# Designing an antibody against a Herbaspirillum DUF1488 protein

The target is a DUF1488 domain-containing protein from Herbaspirillum.

Target sequence: MDIEVMGQYEIVLEAFSNLSNTGWMPFVTIYRGRSSSRRSICVVQRQRVETNLPAHSREQAIEAARAFAAQRIGNGRL

Starting antibody Fv, with heavy (H:) and light (L:) chains each numbered sequentially: VH: EVQLVESGGGLVQPGGSLRLSCAASGFDLGFQWMHWVRQAPGKGLEWVARIHPAVNIINYADSVKGRFTISADTSKNTAYLQMNSLRAEDTAVYYCARGRSPYSPFYFDYWGQGTLVTVSS VL: DIQMTQSPSSLSASVGDRVTITCRASQDIFKYLAWYQQKPGKAPKLLIYSASKLESGVPSRFSGSGSGTDFTLTISSLQPEDFATYYCQQGFSGLLTFGQGTKVEIK

In silico complex, binder last:
Amino acid sequence: MDIEVMGQYEIVLEAFSNLSNTGWMPFVTIYRGRSSSRRSICVVQRQRVETNLPAHSREQAIEAARAFAAQRIGNGRL
Amino acid sequence: EVQLVESGGGLVQPGGSLRLSCAASGFDLGFQWMHWVRQAPGKGLEWVARIHPAVNIINYADSVKGRFTISADTSKNTAYLQMNSLRAEDTAVYYCARGRSPYSPFYFDYWGQGTLVTVSS
Amino acid sequence: DIQMTQSPSSLSASVGDRVTITCRASQDIFKYLAWYQQKPGKAPKLLIYSASKLESGVPSRFSGSGSGTDFTLTISSLQPEDFATYYCQQGFSGLLTFGQGTKVEIK
């Protein structure tokens, strides 16, 4: 689980190996404010990030989740 | 070693088309933000387009939207810029750049050497 | 679009001088600001990312500061190889934008 800050948002990035161990599944959660704060608001519920390519490492899956979060925050689709 | 090599620049008439290539090595292009940035002769830098192949995200600058198409072939580890309906103001050196950062994907840590596109009658 | 305005457009300085270049964003970009150096005929080179973090291999005489809308690149003791054009760039959101550049000439 990786926690990163993007502007006023905090993003939680996760990757889990799939059941067959053939790849990694990226997940993202986005909070407005710090995720540890009682005043934070979950603006994107934890969800799987769909990919066009299999992620062959945890690092690739985390990068895919980060890219999804960056686009959502950057284009205002929150 | 990370390398980016652009190719496909040249002289083209207004209204013409050209396809640029950016061959990447030393990393998997499929899971990185890849950008095109251009620089007209004697002018500043202008961001053109970006792609993230794994999550299928593409964005364009307003100046090229509808005329340029960014794409990637991950099996060749290569990004492309298809430029259609070219205008004199598209004359520039075109750089491809990798946008990766632990805290922001939109800093350009590696650049190619550029390829010149000249749009002239 | 987030507009980036650099100041000055050009400057002349002597070897050993302290040089300061400023960059202003049209809206809050937090710390998502990069500085690039470009020498004639070459691709830009990343110097500073996240407003103040020095890219690997960049001399320590380069430093960045600021957050929000106002940012500064400082060269503490100008060297002959620092003759170049410098660009700021916002990396926060939307359509990415550069400042118009600052040309640094050696006197």
């Amino acid at each position: 689980m990786d926690i990163e800050v993007m502007g006023q948002y905090e993003i939680v990035l996760e990757a889990f190996s799939n059941l067959s161990n053939t790849g990694w599944m990226p997940f993202v959660t986005i909070y407005r404010g710090r995720s540890s704060s009682r005043r934070s608001i979950c603006v994107v519920q934890r969800q799987r990030v769909e990919t066009n390519l299999p992620a062959h490492s945890r690092e690739q899956a985390i990068e895919a989740a980060r890219a999804f979060a960056a686009q959502r925050i950057g284009n205002g689709r929150l | 070693e990370v390398q980016l090599v652009e190719s496909g620049g040249g002289l083209v008439q207004p209204g013409g088309s050209l396809r640029l290539s950016c061959a990447a090595s030393g990393f998997d292009l499929g899971f990185q933000w890849m950008h095109w940035v251009r620089q007209a002769p004697g002018k500043g830098l202008e961001w053109v387009a970006r792609i993230h192949p794994a999550v299928n995200i593409i964005n364009y600058a307003d100046s090229v939207k509808g005329r340029f198409t960014i794409s990637a072939d991950t099996s060749k580890n290569t990004a492309y810029l298809q430029m259609n309906s070219l205008r004199a103001e598209d004359t520039a050196v075109y750089y491809c750049a990798r946008g990766r950062s632990p805290y922001s994907p939109f800093y350009f840590d590696y650049w190619g050497q550029g390829t010149l596109v000249t749009v002239s009658s | 679009d987030i507009q980036m305005t650099q100041s000055p457009s050009s400057l002349s300085a002597s070897v050993g001088d302290r040089v300061t270049i400023t960059c202003r964003a049209s809206q809050d970009i937090f710390k998502y600001l990069a500085w690039y150096q470009q020498k004639p005929g070459k691709a830009p080179k990343l110097l500073i990312y996240s407003a103040s973090k020095l890219e690997s291999g960049v001399p320590s005489r380069f430093s960045g500061s600021g957050s929000g809308t106002d940012f500064t690149l400082t060269i503490s003791s100008l060297q002959p190889e620092d003759f170049a054009t410098y660009y700021c760039q916002q990396g926060f959101s939307g359509l990415l934008t550069f400042g118009q550049g600052t040309k640094v000439e050696i006197k």

The structures here are modeled, so read every effect on binding as a prediction rather than a measurement.

## The heavy-chain loops and their neighbors

In which direction do H:F31->L and H:F106->V shift predicted affinity?

Result: Sharply downward, so the starting design remains the baseline. H:F31, in CDR-H1, lies against target residues L53, P54, A55, Q60 and A64 (target residues carry no prefix), while H:F106, in CDR-H3, rests on A70. With both rings replaced by smaller side chains, the variant cannot be placed reliably, perhaps for lack of nonpolar surface.

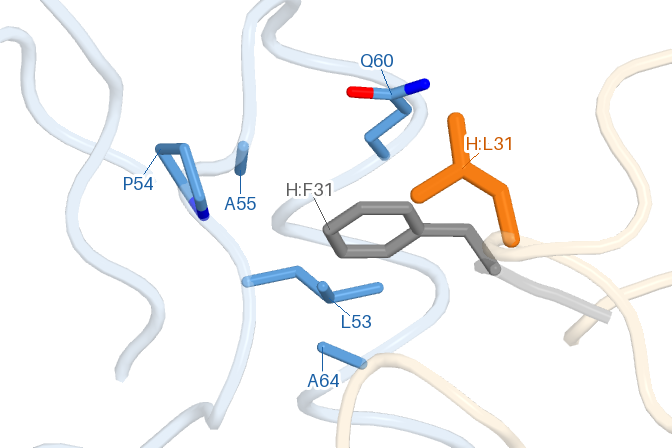
H:F31->L overlaid on the baseline pose near L53, P54, A55, Q60 and A64, with the old side chain gray, the new one orange and target residues blue. Dashes in these pictures mark polar contacts in a single prediction; the text counts only contacts that most of the models share.

Are H:F31->I, H:H52->I and L:Y32->W likely to reinforce the interaction?

Result: No, they likely undermine it severely. In the baseline, H:H52 hydrogen-bonds to E63 and touches A67, while L:Y32 bonds to the backbone of V5 and G7 and leans on M6. Isoleucine cannot make the histidine's bond, and tryptophan lacks tyrosine's hydroxyl. No dependable pose emerges to show which change matters most.

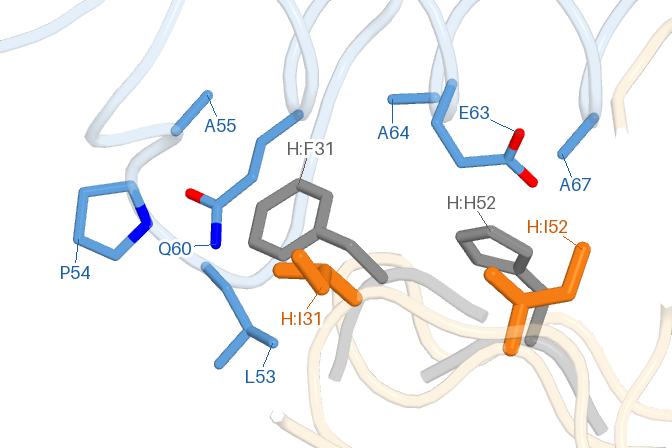
H:F31->I and H:H52->I overlaid on the baseline pose near L53, P54, A55, Q60, E63, A64 and A67.

Would H:H52->N, H:P53->T and L:S52->D help or hurt?

Result: They are predicted to hurt badly, and the binding mode becomes uncertain. H:P53 only grazes N52, and L:S52 has no lasting contact. Losing proline may loosen CDR-H2, and asparagine offers A67 less surface than histidine, but both explanations are inferences.

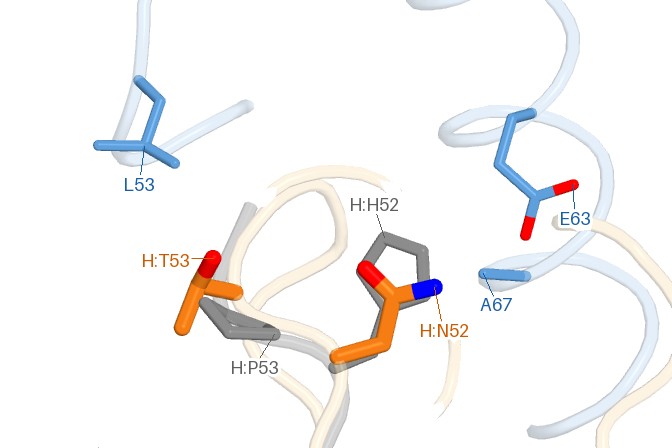
H:P53->T and H:H52->N overlaid on the baseline pose near L53, E63 and A67.

Which way is affinity expected to move with H:F31->M, H:S101->R and L:F30->Y?

Result: Far downward, again without a trustworthy pose. Flexible methionine may be a poor substitute for the flat ring at H:31. H:S101 just brushes R66, so arginine there could bring like charges together. L:F30, which rests on G7, changes only by a hydroxyl.

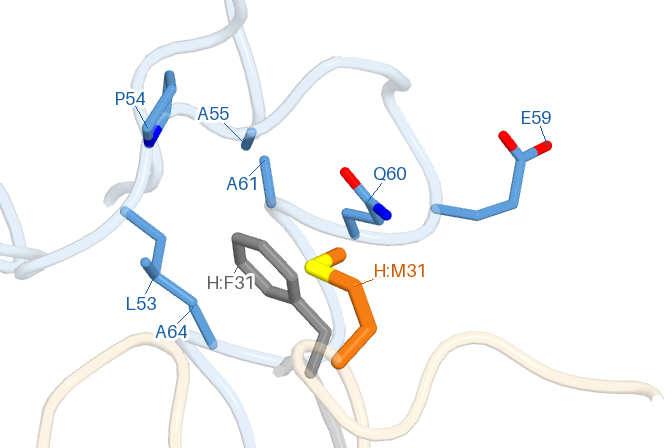
H:F31->M overlaid on the baseline pose near L53, P54, A55, Q60 and A64.

## The light chain and the target's helix

Is the interaction likely to be strengthened by L:F30->Y and L:G94->N?

Result: Yes, likely strengthened, and both edits enter the baseline. L:Y30 sits on G7 as phenylalanine did. In CDR-L3, L:G94 scarcely reached G74, whereas asparagine packs against Q71 and G74 and hydrogen-bonds to N75 and to both the side chain and backbone of Q71. An amide can donate and accept bonds, which suits this polar end of the helix. The contacts point to L:N94, though neither edit is tested alone.

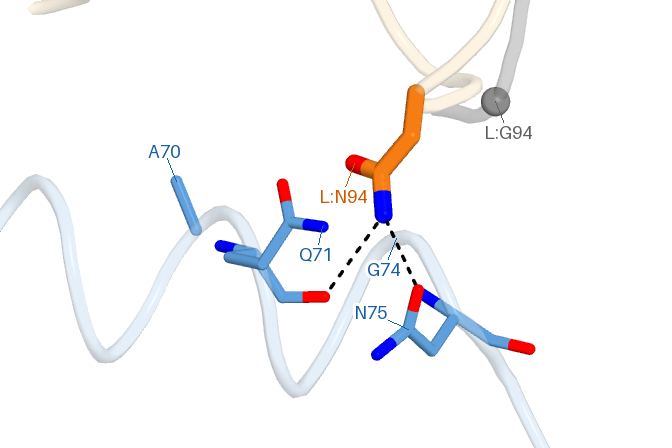
L:G94->N beside A70, Q71, G74 and N75.

Do H:H52->F and L:S52->D help or hurt the modeled interaction?

Result: They hurt greatly. In this baseline H:H52 packs on A67 and L:S52 has no stable contact, and the variant yields no convincing pose. The contacts cannot say whether the new ring or the new charge is responsible.

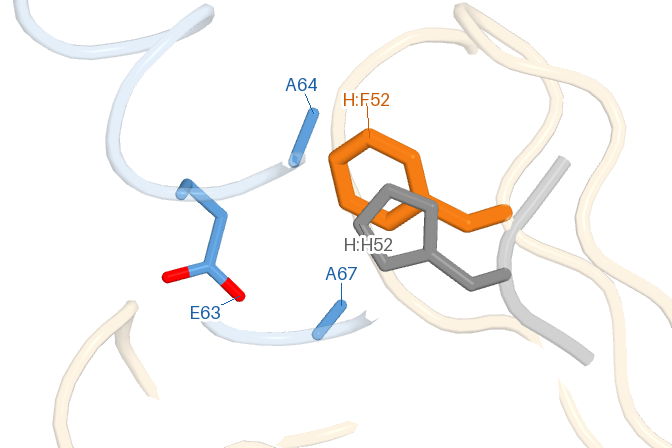
H:H52->F beside E63, A64 and A67.

Where do H:D28->P and H:R50->Y send predicted affinity?

Result: Steeply down. Proline gives up the hydrogen bond from H:D28 to Q60, and tyrosine hardly reaches Q71, to which H:R50 was bonded. L:N94 also loses a bond to Q71, and L:Y32 its bond to V5. New bonds from H:S101 to E63 and L:N94 to G74 apparently cannot compensate.

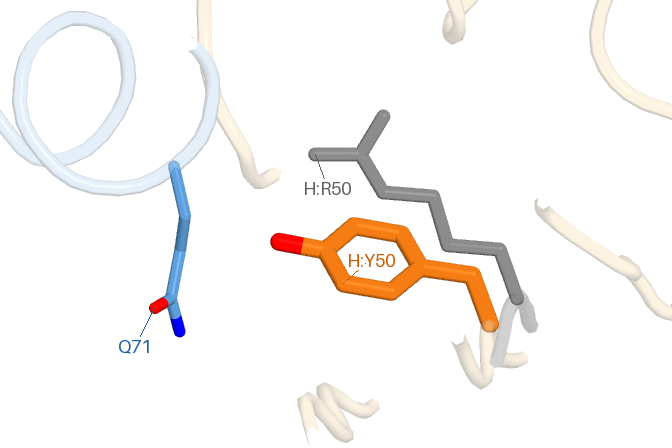
H:R50->Y beside Q71.

## CDR-H1 and CDR-L1

Should we expect H:F31->V, L:Y32->N and L:F92->L to reinforce binding?

Result: No, it is likely much weakened. H:V31 retains only Q60 from the broad patch that phenylalanine covered, and the H:D28 bond to Q60 disappears. L:N32 seems too short to reach the backbone as tyrosine did, and merely skims G7. L:92 stays marginal with either residue.

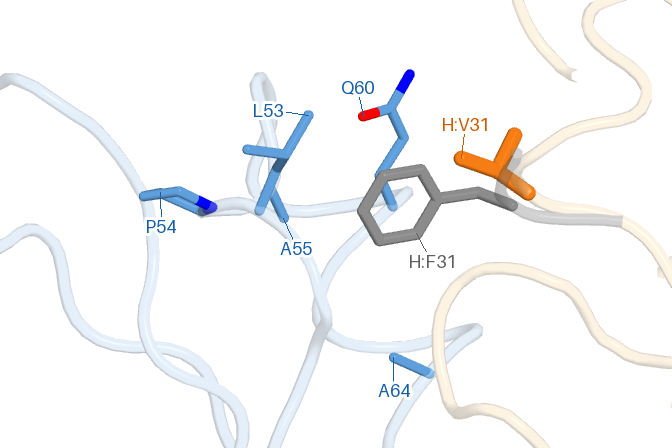
H:F31->V beside L53, P54, A55, Q60 and A64.

Would H:F31->Y and L:Y30->F help or hurt?

Result: They are expected to hurt. H:Y31 gains hydrogen bonds to the backbone of L53 and A55, but stops packing on P54 and A64, and H:D28 lets go of Q60. L:F30 still rests on G7. Accommodating the hydroxyl may pull the ring from a better seat, so added hydrogen bonds need not mean a better design.

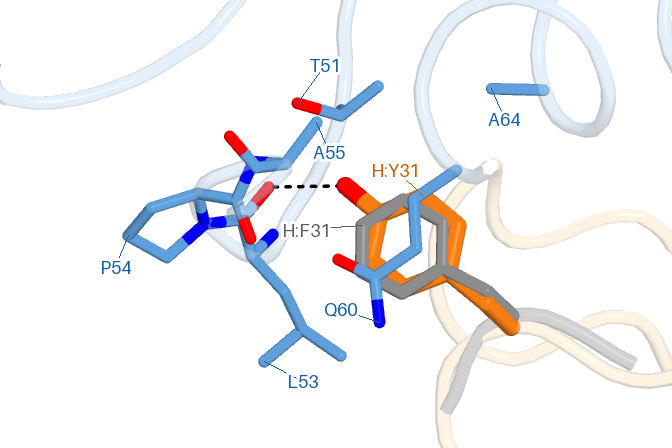
H:F31->Y beside T51, L53, P54, A55, Q60 and A64.

In which direction do L:Y30->N, L:Y32->L and L:N94->D move computed affinity?

Result: Downward, by a wide margin. L:N30 and L:L32 both touch G7, but the bonds to V5 and G7 and the packing on M6 are gone. L:D94 makes a backbone bond with G74 while losing those to Q71 and N75, plausibly because aspartate's side chain cannot donate as asparagine's does.

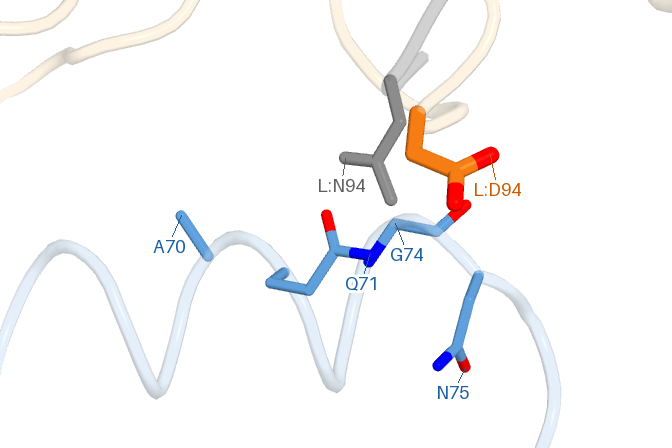
L:N94->D beside A70, Q71, G74 and N75.

## CDR-H2 and the surrounding loops

Are H:Q32->R, H:H52->F and H:F108->L likely to reinforce the interaction?

Result: Yes, likely reinforced, and all three join the baseline. Where histidine touched only A67, H:F52 spreads over E63, A64 and A67. The small alanines plausibly leave room for a nonpolar ring against the helix. Nearby, H:A54 gains contact with L53, H:V55 with V49 and H:I57 with A67.

H:32 and H:108 have no persistent target contact before or after, yet could act indirectly. Since H:H52->F fared poorly alongside L:S52->D, its effect seems to depend on its companions, and the credit belongs to the set.

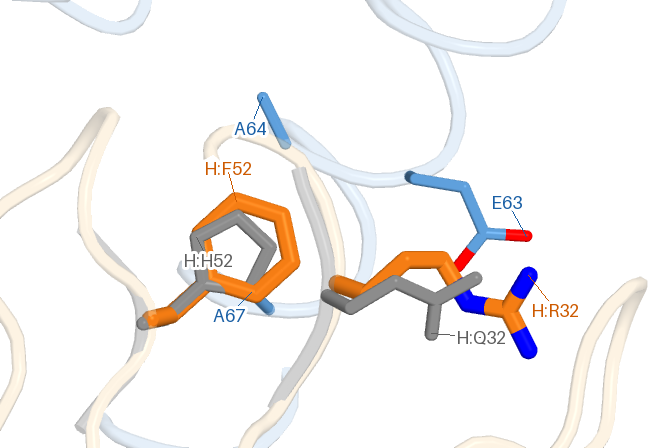
H:H52->F and H:Q32->R, shown with E63, A64 and A67.

Will H:D28->Q and L:Y30->R help or hurt predicted binding?

Result: Hurt. H:Q28 still bonds to Q60 and L:R30 still lies on G7, so the contacts do not explain the decline.

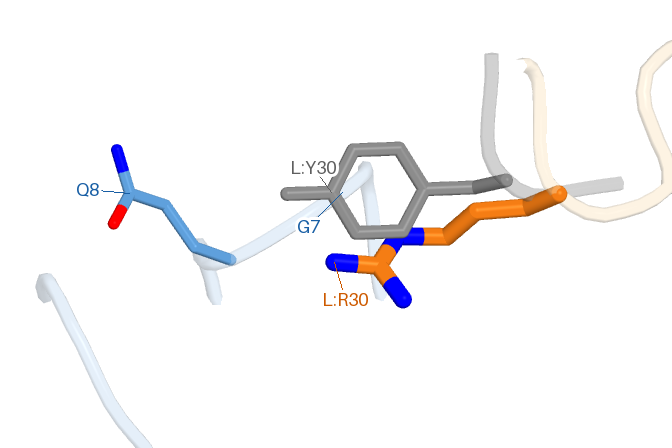
L:Y30->R beside G7 and Q8.

How is affinity expected to shift with H:F31->Y, H:F52->Y and H:Y103->V?

Result: Strongly downward. H:Y31 bonds to the backbone of L53, P54 and A55 but again stops packing on P54. H:Y52 keeps A64 and A67 but loses E63. H:Y103 lightly touched E4, E63 and R66, and valine brushes only R66. H:A54 also leaves L53 and L:Y32 leaves M6, suggesting a poorer fit across the interface.

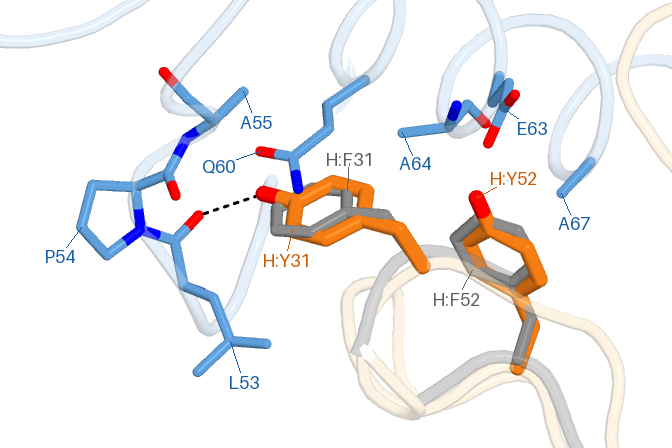
H:F31->Y and H:F52->Y beside L53, P54, A55, Q60, E63, A64 and A67.

Is binding likely to be strengthened by H:F31->A and L:Y32->F?

Result: No, it is likely weakened a great deal. H:A31 reaches only L53. Without its hydroxyl, L:F32 makes no bonds to V5 or G7 and lies against M6, R66 and A70. The antibody shifts, bringing H:Y103 onto A55 and Q60 while H:D28 loses Q60 and H:W33 loses A67. The original residues may together hold the orientation.

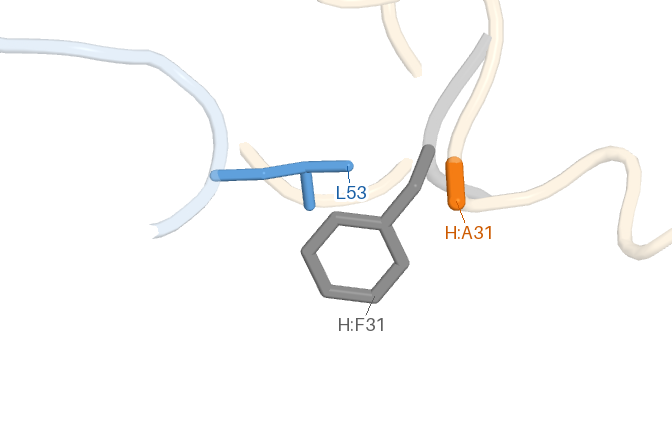
H:F31->A beside L53, with the baseline binder overlaid on the new pose.

Would H:D28->S, H:I58->N and L:Y30->L help or hurt?

Result: They probably hurt. The shorter H:S28 no longer holds Q60, and H:58 remains at the fringe of Q71. L:L30 keeps G7, but neighboring L:Y32 slips off M6. Either loss could contribute.

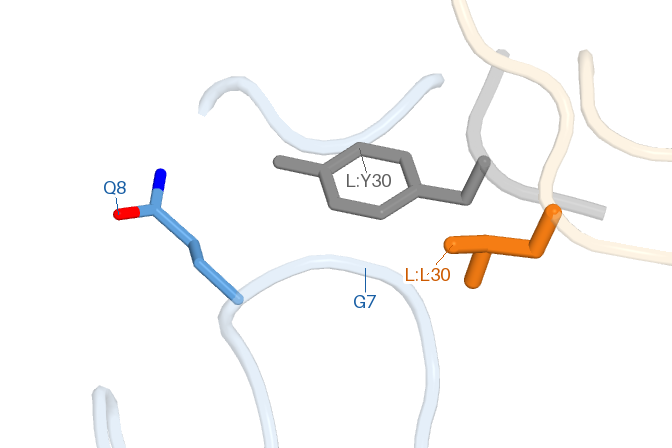
L:Y30->L beside G7 and Q8.

Which way do H:F52->Y, H:Y103->F and L:Y32->W push modeled affinity?

Result: A long way down. H:Y52 bonds to the backbone of A64 but again gives up E63, and H:F103 has no steady partner. L:W32 keeps M6 without the backbone bonds. H:N59 loses its bond to Q71, while H:P105 and H:F106 lift off R66 and M6. The bulkier rings may crowd the interface.

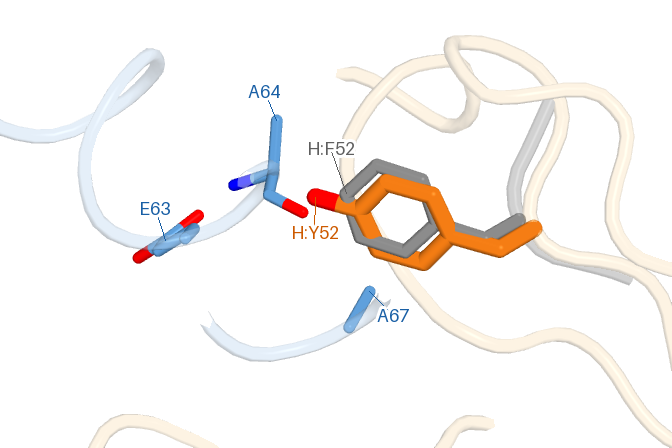
H:F52->Y beside E63, A64 and A67.

Are H:V55->W, H:I58->S and H:Y103->I likely to reinforce the interaction?

Result: No, they likely undermine it heavily, leaving no reliable pose. H:V55 fits against V49 and A64, where tryptophan may be too large. H:I58 and H:Y103 touch the target only lightly, though they could support their loops.

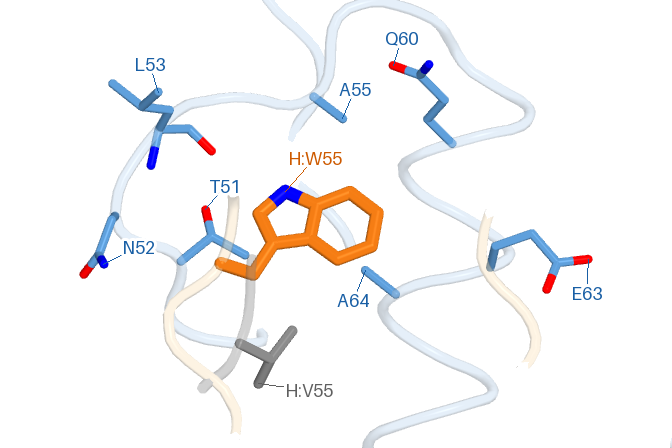
H:V55->W overlaid on the baseline pose near T51, N52, L53, A55, Q60, E63 and A64.

## The whole interface

The best design carries H:Q32->R, H:H52->F, H:F108->L, L:F30->Y and L:G94->N. It is predicted to bind far better than the start, with a confidently modeled interface.

Final sequence: VH: EVQLVESGGGLVQPGGSLRLSCAASGFDLGFRWMHWVRQAPGKGLEWVARIFPAVNIINYADSVKGRFTISADTSKNTAYLQMNSLRAEDTAVYYCARGRSPYSPFYLDYWGQGTLVTVSS VL: DIQMTQSPSSLSASVGDRVTITCRASQDIYKYLAWYQQKPGKAPKLLIYSASKLESGVPSRFSGSGSGTDFTLTISSLQPEDFATYYCQQGFSNLLTFGQGTKVEIK

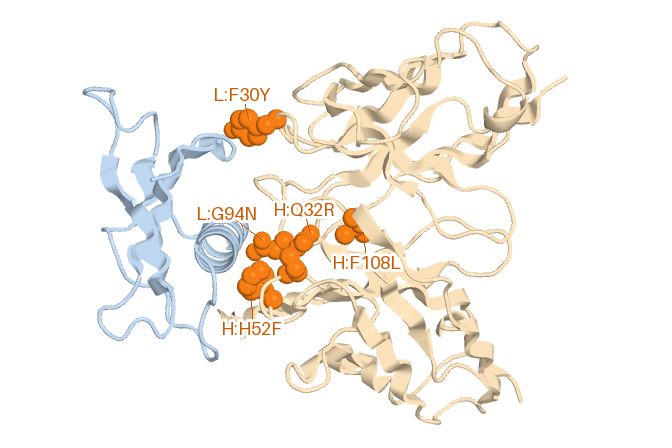
The final complex, with the target pale blue, the binder pale orange and side chains that differ from the start as orange spheres.

What does this target want from a binder? The predictions favor nonpolar packing along its helix and adjoining loop: phenylalanine at H:31 across L53, P54, A55, Q60 and A64, and phenylalanine at H:52, accompanied by H:R32 and H:L108, across E63, A64 and A67. Compact H:V55 and H:I57 and aromatic H:W33 and H:F106 complete that surface.

Around it, they favor well-placed polar groups: tyrosine at L:32 for the V5 and G7 backbone, asparagine at L:94 for Q71 and N75, and aspartate at H:28 for Q60. Tyrosine at L:30 covers G7.

They disfavor smaller side chains at H:31, tyrosine at H:31 or H:52, replacing L:Y32, aspartate at L:94 and tryptophan at H:55. Each was tried alongside other edits, so these cautions are firmest where the pattern recurs, at H:31 and L:32.